# Editing an antibody Fv against the HicA toxin

The target is HicA, the toxin of a gammaproteobacterial toxin-antitoxin system: MTKIIYTNVITAFKGAGTSMRCQEAKALLRKLDFELKDGRRGGHKVYTHPHIASFTSGSLNCDHGRNPEIKKPYIKKIIKVLEKYENELVKYLEKRNE

The starting Fv, numbered sequentially along each chain: VH: EVQLVQSGAEVKKPGSSVKVSCKASGGNFRNFTISWVRQAPGQGLEWMGVIILIHDKKNYAQKFQGRVTITADESTSTAYMELSSLRSEDTAVYYCARGIFPFLNLISWGQGTLVTVSS VL: NFMLTQPHSVSESPGKTVTISCTRSSGSVRYSGVQWYQQRPGSAPTTVIYEDDIRPSGVPDRFSGSIDSSSNSASLTISGLKTEDEADYYCQSYELNTLIAVFGGGTKLTVL

Predicted starting complex, target first:
């Protein structure tokens, strides 16, 4: 059940193609309880997870414009983070669901 | 910009079935969720079900389980909703709406299809 | 299965700010997404907010959304209220695991 949440989120990133809206990427990461915050450089964002001790942070850049997007290289980086921490995330989500 | 265009209004007799189409343009159809929502005259919005195209999976509201079938044809970018065993209380406007997997949000809406069930 | 409760009606004067509430009966509003739809008489709904606080392209920034985990609720806020904002407003949410959706009962906004 809780692995379904993880699988759905990573599938959405894998299905994004060349870009996705930055706000939608943020909403996807929030489903796994990542926290996004703005950096000091324009579109720079940092994401952390308050409950996965082995994970420090990841980063992404949103482009500028009316509908800021993240590009495929950053989408790939997010996917690699989710894959690397799959076991920790699924275990966390199981406890959250209790 | 994603646009959804639905088939025209229908008048049906009780006990029959109706199949409403919803053609999408723009975006990547395979990445959509397509929900069906109805609204009886003077009433609020009622969610009927969804097809999740990337997984070829369907979920239906319990009220409609067994009477509703949601399908899609990727080659024509068209979703369908079929409601069987029609009753007068099924008289409503039927909307399709597109969302973004894995969310169940409704971001783009069709124009609506009036289905009138009368004897 | 959960319910979403909205006030039946709200009203406010042009230029002012109105807030429409949406309270979730069970399951945390934090672990799902809340959508807001505007429906003018005789028209299809349109989406003004999705996933708590995201505006679709073309929706003015005077529309904003928020959630409050402590009261298990969501809010739609419309600032700089215009007569064209007079409509019915529906909140909607879902269960992320099962992808089952529920609408609130709707709120009639009158702009006087």
């Amino acid at each position: 059940m809780t692995k379904i949440i993880y699988t759905n989120v990573i599938t959405a990133f894998k299905g994004a193609g060349t870009s996705m809206r930055c706000q939608e990427a943020k909403a996807l990461l929030r489903k796994l309880d990542f926290e996004l915050k703005d950096g000091r450089r324009g579109g720079h964002k940092v994401y952390t997870h308050p409950h996965i001790a082995s994970f420090t942070s990841g980063s992404l850049n949103c482009d500028h414009g009316r509908n800021p997007e993240i590009k495929k290289p950053y989408i790939k980086k997010i996917i690699k983070v989710l894959e690397k921490y799959e076991n920790e995330l699924v275990k966390y989500l199981e406890k959250r669901n209790e | 910009e994603v646009q959804l265009v639905q088939s025209g209004a229908e008048v049906k007799k009780p006990g029959s079935s109706v199949k409403v189409s919803c053609k999408a343009s723009g975006g990547n159809f395979r990445n959509f969720t397509i929900s069906w929502v109805r609204q009886a005259p003077g009433q609020g919005l009622e969610w009927m079900g969804v097809i999740i195209l990337i997984h070829d999976k369907k979920n239906y509201a319990q009220k409609f389980q067994g009477r509703v079938t949601i399908t899609a044809d990727e080659s024509t970018s068209t979703a369908y909703m079929e409601l069987s065993s029609l009753r007068s209380e099924d008289t409503a406007v039927y909307y399709c709406a597109r969302g973004i997997f894995p969310f169940l949000n409704l971001i783009s809406w069709g124009q609506g299809t009036l289905v009138t069930v009368s004897s | 299965n959960f319910m979403l409760t909205q006030p039946h009606s709200v009203s406010e004067s042009p230029g002012k700010t109105v807030t429409i509430s949406c309270t979730r009966s069970s399951g945390s509003v934090r672990y799902s997404g809340v959508q807001w739809y505007q429906q003018r008489p005789g028209s299809a709904p349109t989406t003004v907010i999705y996933e708590d606080d995201i505006r679709p392209s073309g929706v003015p920034d005077r529309f904003s959304g928020s959630i409050d985990s402590s009261s298990n609720s969501a809010s739609l806020t419309i600032s700089g209220l215009k007569t064209e904002d007079e409509a019915d407003y529906y909140c909607q949410s879902y269960e992320l695991n099962t992808l089952i959706a529920v609408f609130g009962g709707g709120t009639k906004l009158t702009v006087l």

All structures and binding outcomes described here are computed predictions rather than measurements.

1. What does light-chain G33V do, at a CDR-L1 glycine that only grazes target K31? The variant ranks far below the starting design, which is retained. No reliable pose emerges, so contacts cannot explain the result, though a branched side chain may simply have no room here.

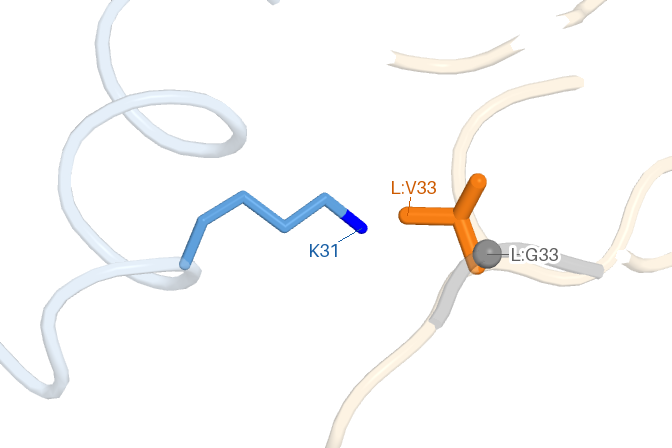
Light-chain G33V near target K31, overlaid on the earlier pose, with the old side chain gray, the new one orange and target residues blue. In every panel, a dashed line is a polar contact in that particular model; the text follows the consensus of the predictions, so the two can differ.

2. How does heavy-chain N31Y/light-chain N97R fare, when the first asparagine hydrogen-bonds to the backbone of target G15 and the second rests against target M1 and I5? Predicted affinity rises, making this the best design so far. The tyrosine lies against G15, while the arginine keeps I5, bonds to the backbone of target L93 and forms a salt bridge with target E98. Arginine's reach and charge plausibly help, but neither edit is tested alone.

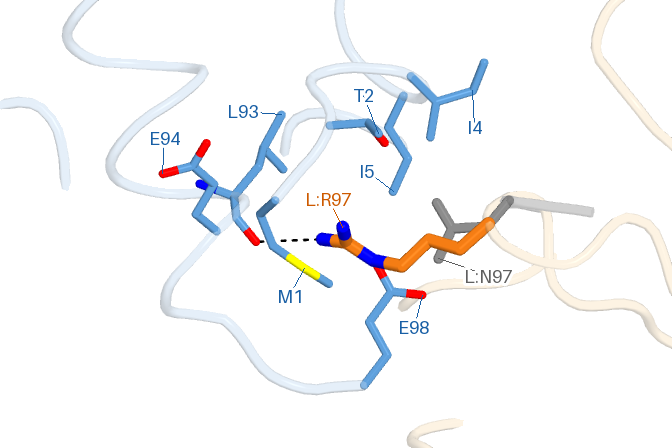
Light-chain N97R among target M1, I5, L93 and E98.

3. What if light-chain G33A adds just a methyl group where glycine skims target K31? The calculation disfavors it against the best design so far. Alanine makes hardly any contact with K31 either, and neighboring light-chain S32 loses its backbone hydrogen bond to that lysine. Together with the valine result, this suggests that the loop needs glycine's small size or flexibility.

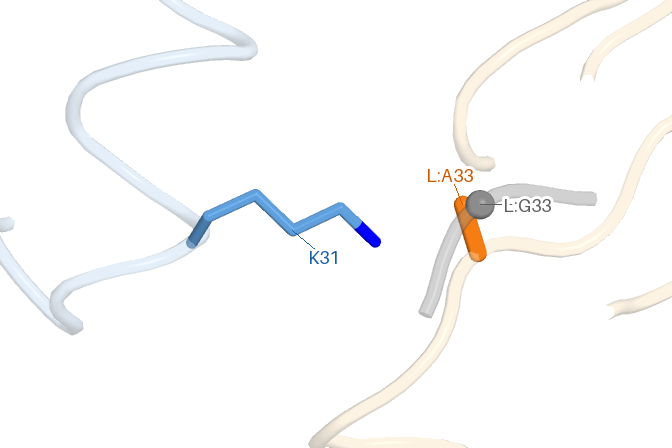
Light-chain G33A beside target K31.

4. Heavy-chain F103 in CDR-H3 contacts target A27, L28 and K31, while light-chain R97 engages target I5, L93 and E98. What follows from heavy-chain F103R/light-chain R97K? The variant ranks far lower and cannot be placed on the target with confidence. A positive charge between a leucine and a lysine is a plausible cause, although the light-chain edit may contribute.

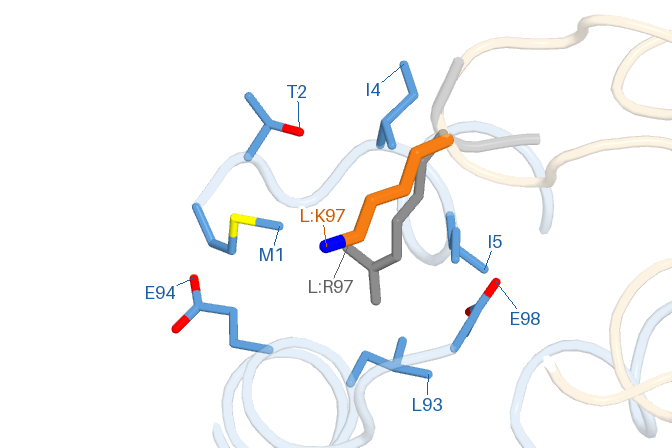
Light-chain R97K overlaid on the earlier pose, near target I5, L93 and E98.

5. What does light-chain R97H do, replacing the CDR-L3 arginine that spans target I5, L93 and E98? Predicted affinity falls. Histidine touches target M1 and keeps none of the arginine's partners. Being shorter and mostly uncharged, it is probably unable to reach and pair with the glutamate.

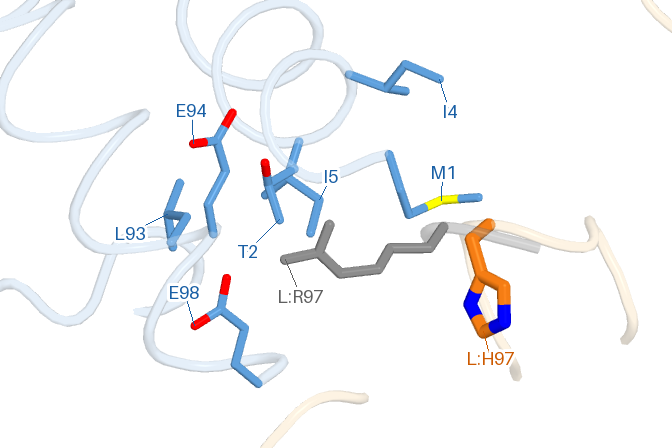
Light-chain R97H with target M1, I5, L93 and E98.

6. Heavy-chain P102 in CDR-H3 nestles against target N8, A12 and L28, so what happens with P102G? The variant ranks higher and becomes the best design so far. The glycine backbone hydrogen-bonds to N8, and heavy-chain I100 now meets target E24. A freer backbone apparently lets the loop settle against the helices, outweighing the lost packing.

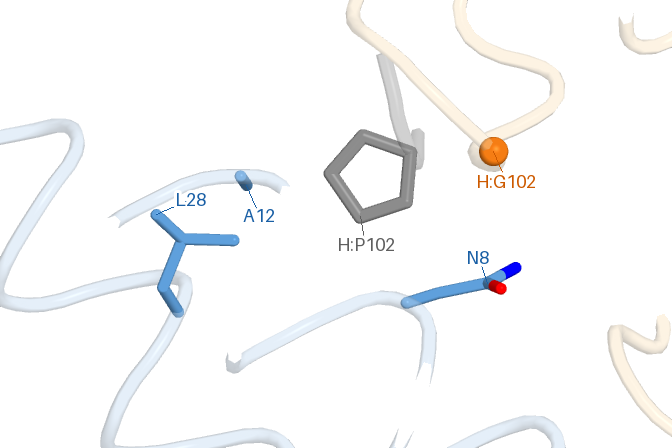
Heavy-chain P102G beside target N8, A12 and L28.

7. What about heavy-chain F101V next door, where the phenylalanine now leans only on target T11? The edit is predicted to stabilize the complex and is carried forward. Valine touches both T11 and target A12, heavy-chain Y31 reaches target K14, and heavy-chain H55 gains a hydrogen bond to T11. The compact side chain may let the neighboring loops approach this helix more closely.

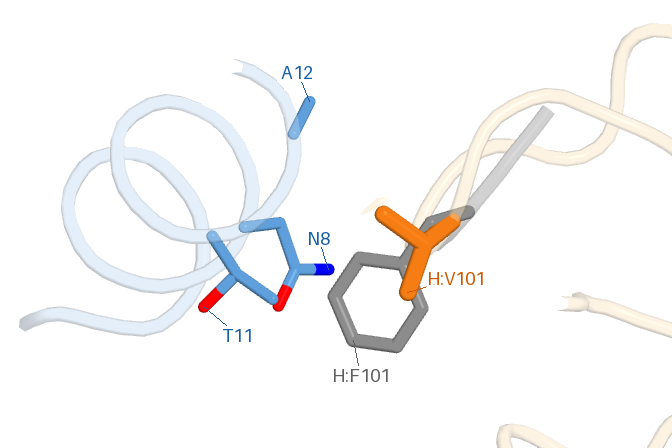
Heavy-chain F101V with target N8, T11 and A12.

8. Heavy-chain F103 now sits among target N8, V9, L28 and K31, and light-chain Y94 in CDR-L3 hydrogen-bonds to that lysine. How does heavy-chain F103R/light-chain Y94N compare? It is strongly disfavored by the calculation. The arginine bonds to N8 but brings its positive charge close to K31, and the asparagine has no lasting contact with the target. Repulsion, lost packing and the missing tyrosine bond could all contribute.

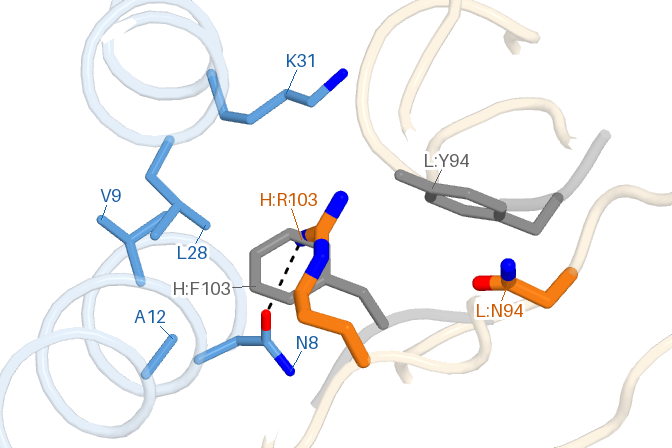
Heavy-chain F103R/light-chain Y94N around target N8, V9, L28 and K31.

9. What comes of heavy-chain Y31K/light-chain R97L, when the CDR-H1 tyrosine covers target T11, K14 and G15 and the arginine holds target I5, L93 and E98? Predicted affinity falls sharply. Lysine retains only G15, while leucine touches target T2 and I5 without the hydrogen bond or salt bridge. Both sites give something up, so the cost may be shared.

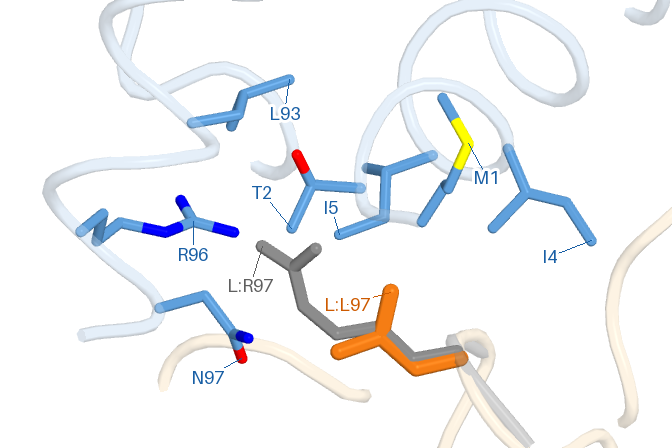
Light-chain R97L near target T2, I5 and L93.

10. Heavy-chain G102 bonds to target N8 through its backbone, so how does G102Y change things? This variant ranks far below the best design so far. Tyrosine lies against N8 and target T11, but the backbone bond disappears, as does the one from light-chain S32 to target K31. The bulky ring probably displaces the loop and disturbs the wider fit.

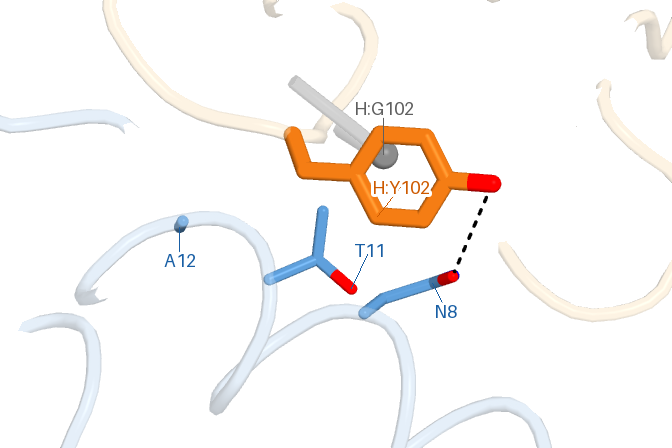
Heavy-chain G102Y beside target N8, T11 and A12.

11. What if heavy-chain Y31R/light-chain R97N replaces the tyrosine on target T11, K14 and G15 and the arginine on target I5, L93 and E98? The pair is predicted to destabilize the complex greatly. The new arginine bonds to the T11 backbone and touches G15, while the restored asparagine meets target T2 and bonds to target N97. These contacts seem a poor exchange for the aromatic packing and the E98 salt bridge.

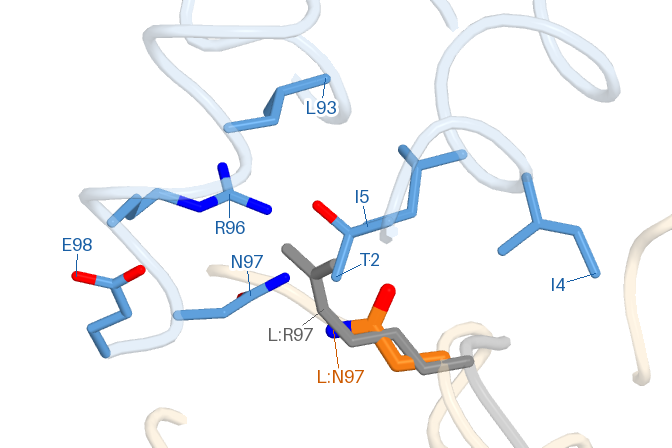
Light-chain R97N among target T2, I5, N97 and E98.

12. Light-chain Y50, a framework residue, hydrogen-bonds to target R21 and E24, and heavy-chain Y31 covers target T11, K14 and G15. Where does heavy-chain Y31F/light-chain Y50V rank? It ranks far lower. Phenylalanine keeps T11 and G15 but loses K14, and valine makes no consistent target contact. Losing the Y50 bonds looks like the larger change, though the edits are not separated.

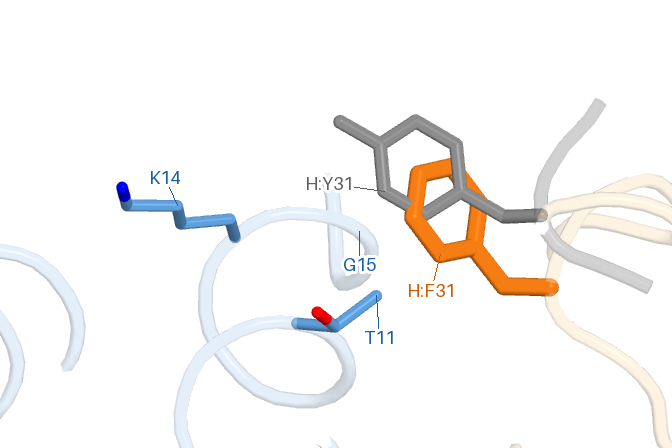
Heavy-chain Y31F with target T11, K14 and G15.

13. What is the effect of light-chain I54P, at a CDR-L2 residue lying against target Q23 and E24? The calculation strongly disfavors it. Proline keeps only Q23, and light-chain Y50 loses its bond to target R21, although new polar contacts appear nearby. Proline's rigid ring may reshape the loop at the expense of its existing fit.

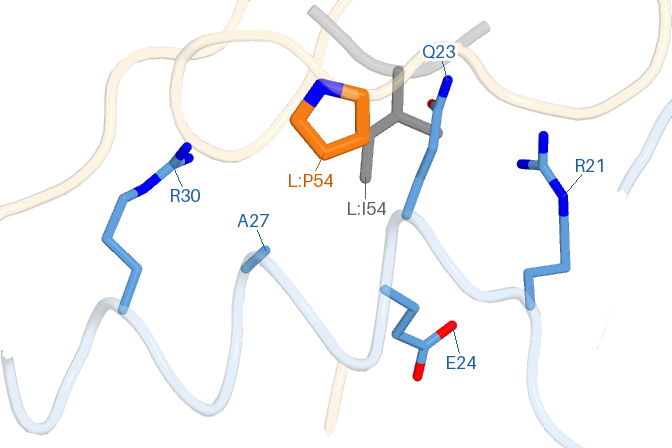
Light-chain I54P near target R21, Q23 and E24.

14. Heavy-chain H55 in CDR-H2 both touches and hydrogen-bonds to target T11, so what does H55L do? Predicted affinity is about unchanged, and histidine stays. Leucine rests on target T7 and T11, suggesting that nonpolar contact can stand in for the hydrogen bond.

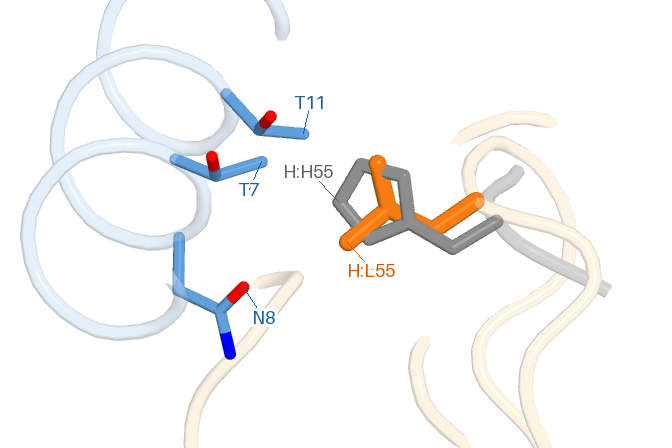
Heavy-chain H55L beside target T7, N8 and T11.

15. How does heavy-chain F103I fare, replacing the ring that contacts target N8, V9, L28 and K31? It ranks about level with the best design so far, which keeps its phenylalanine. Isoleucine retains L28 and K31, so hydrophobic contact with these residues seems to matter more than aromaticity.

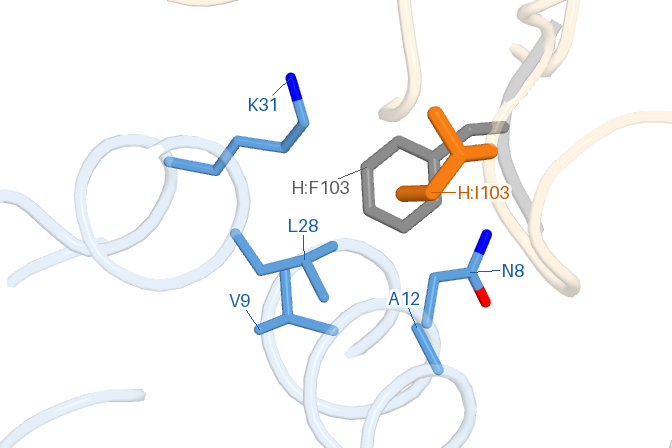
Heavy-chain F103I among target N8, V9, L28 and K31.

16. What happens when heavy-chain H55Y puts a larger ring where histidine meets target T11? Predicted affinity falls. Tyrosine leaves T11 to touch target T7 and bond to target N8. Meanwhile heavy-chain F103 loses target L28 and light-chain Y50 loses its bond to target E24, so the extra bulk may shift the whole Fv.

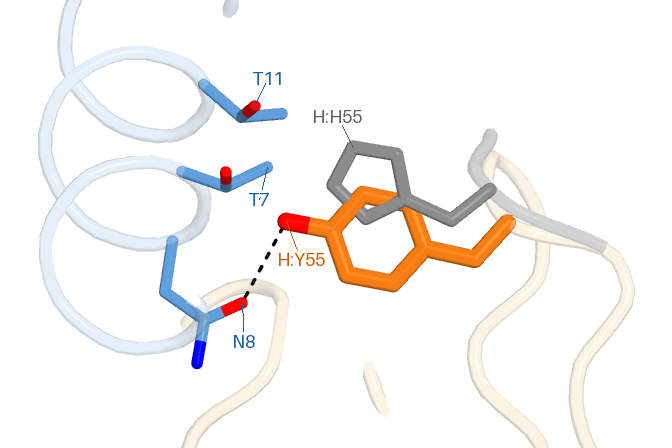
Heavy-chain H55Y with target T7, N8 and T11.

The best design overall carries heavy-chain N31Y/F101V/P102G and light-chain N97R. It ranks far higher than the start, and its interface is predicted with confidence.

Its sequence: VH: EVQLVQSGAEVKKPGSSVKVSCKASGGNFRYFTISWVRQAPGQGLEWMGVIILIHDKKNYAQKFQGRVTITADESTSTAYMELSSLRSEDTAVYYCARGIVGFLNLISWGQGTLVTVSS VL: NFMLTQPHSVSESPGKTVTISCTRSSGSVRYSGVQWYQQRPGSAPTTVIYEDDIRPSGVPDRFSGSIDSSSNSASLTISGLKTEDEADYYCQSYELRTLIAVFGGGTKLTVL

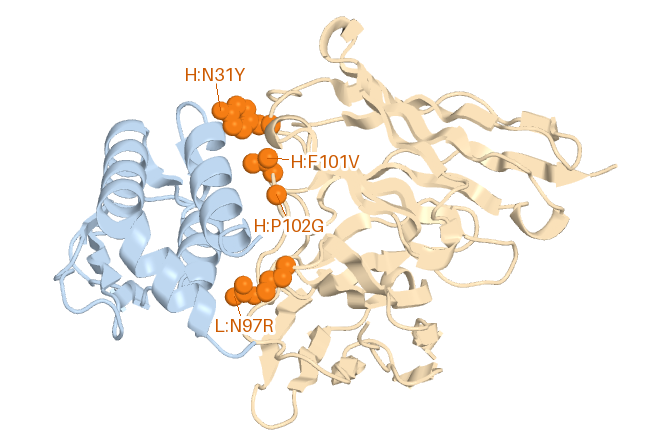
The final complex, with the target pale blue, the binder pale orange and side chains that differ from the start shown as orange spheres.

Against HicA, the predictions favor a compact heavy-chain CDR-H3: valine at 101 against target T11 and A12, glycine at 102 bonding to target N8, and hydrophobic phenylalanine or isoleucine at 103 against target L28 and K31. Alongside, the favored design lays heavy-chain Y31 over target T11, K14 and G15, and heavy-chain 55 takes either histidine or leucine on T11.

On the light chain, they favor a long, positive arginine at 97 reaching target L93 and E98, glycine at 33, and isoleucine at 54 against target Q23 and E24. The favored design also keeps light-chain Y50 bonded to target R21 and E24, and light-chain S32, E51 and Y94 around target K31, though none of these is tested alone.

The predictions argue against side chains at light-chain 33, proline at light-chain 54, histidine at light-chain 97 and tyrosine at heavy-chain 55 or 102. Arginine at heavy-chain 103, beside target K31, is probably also best avoided, although that evidence comes only from paired edits.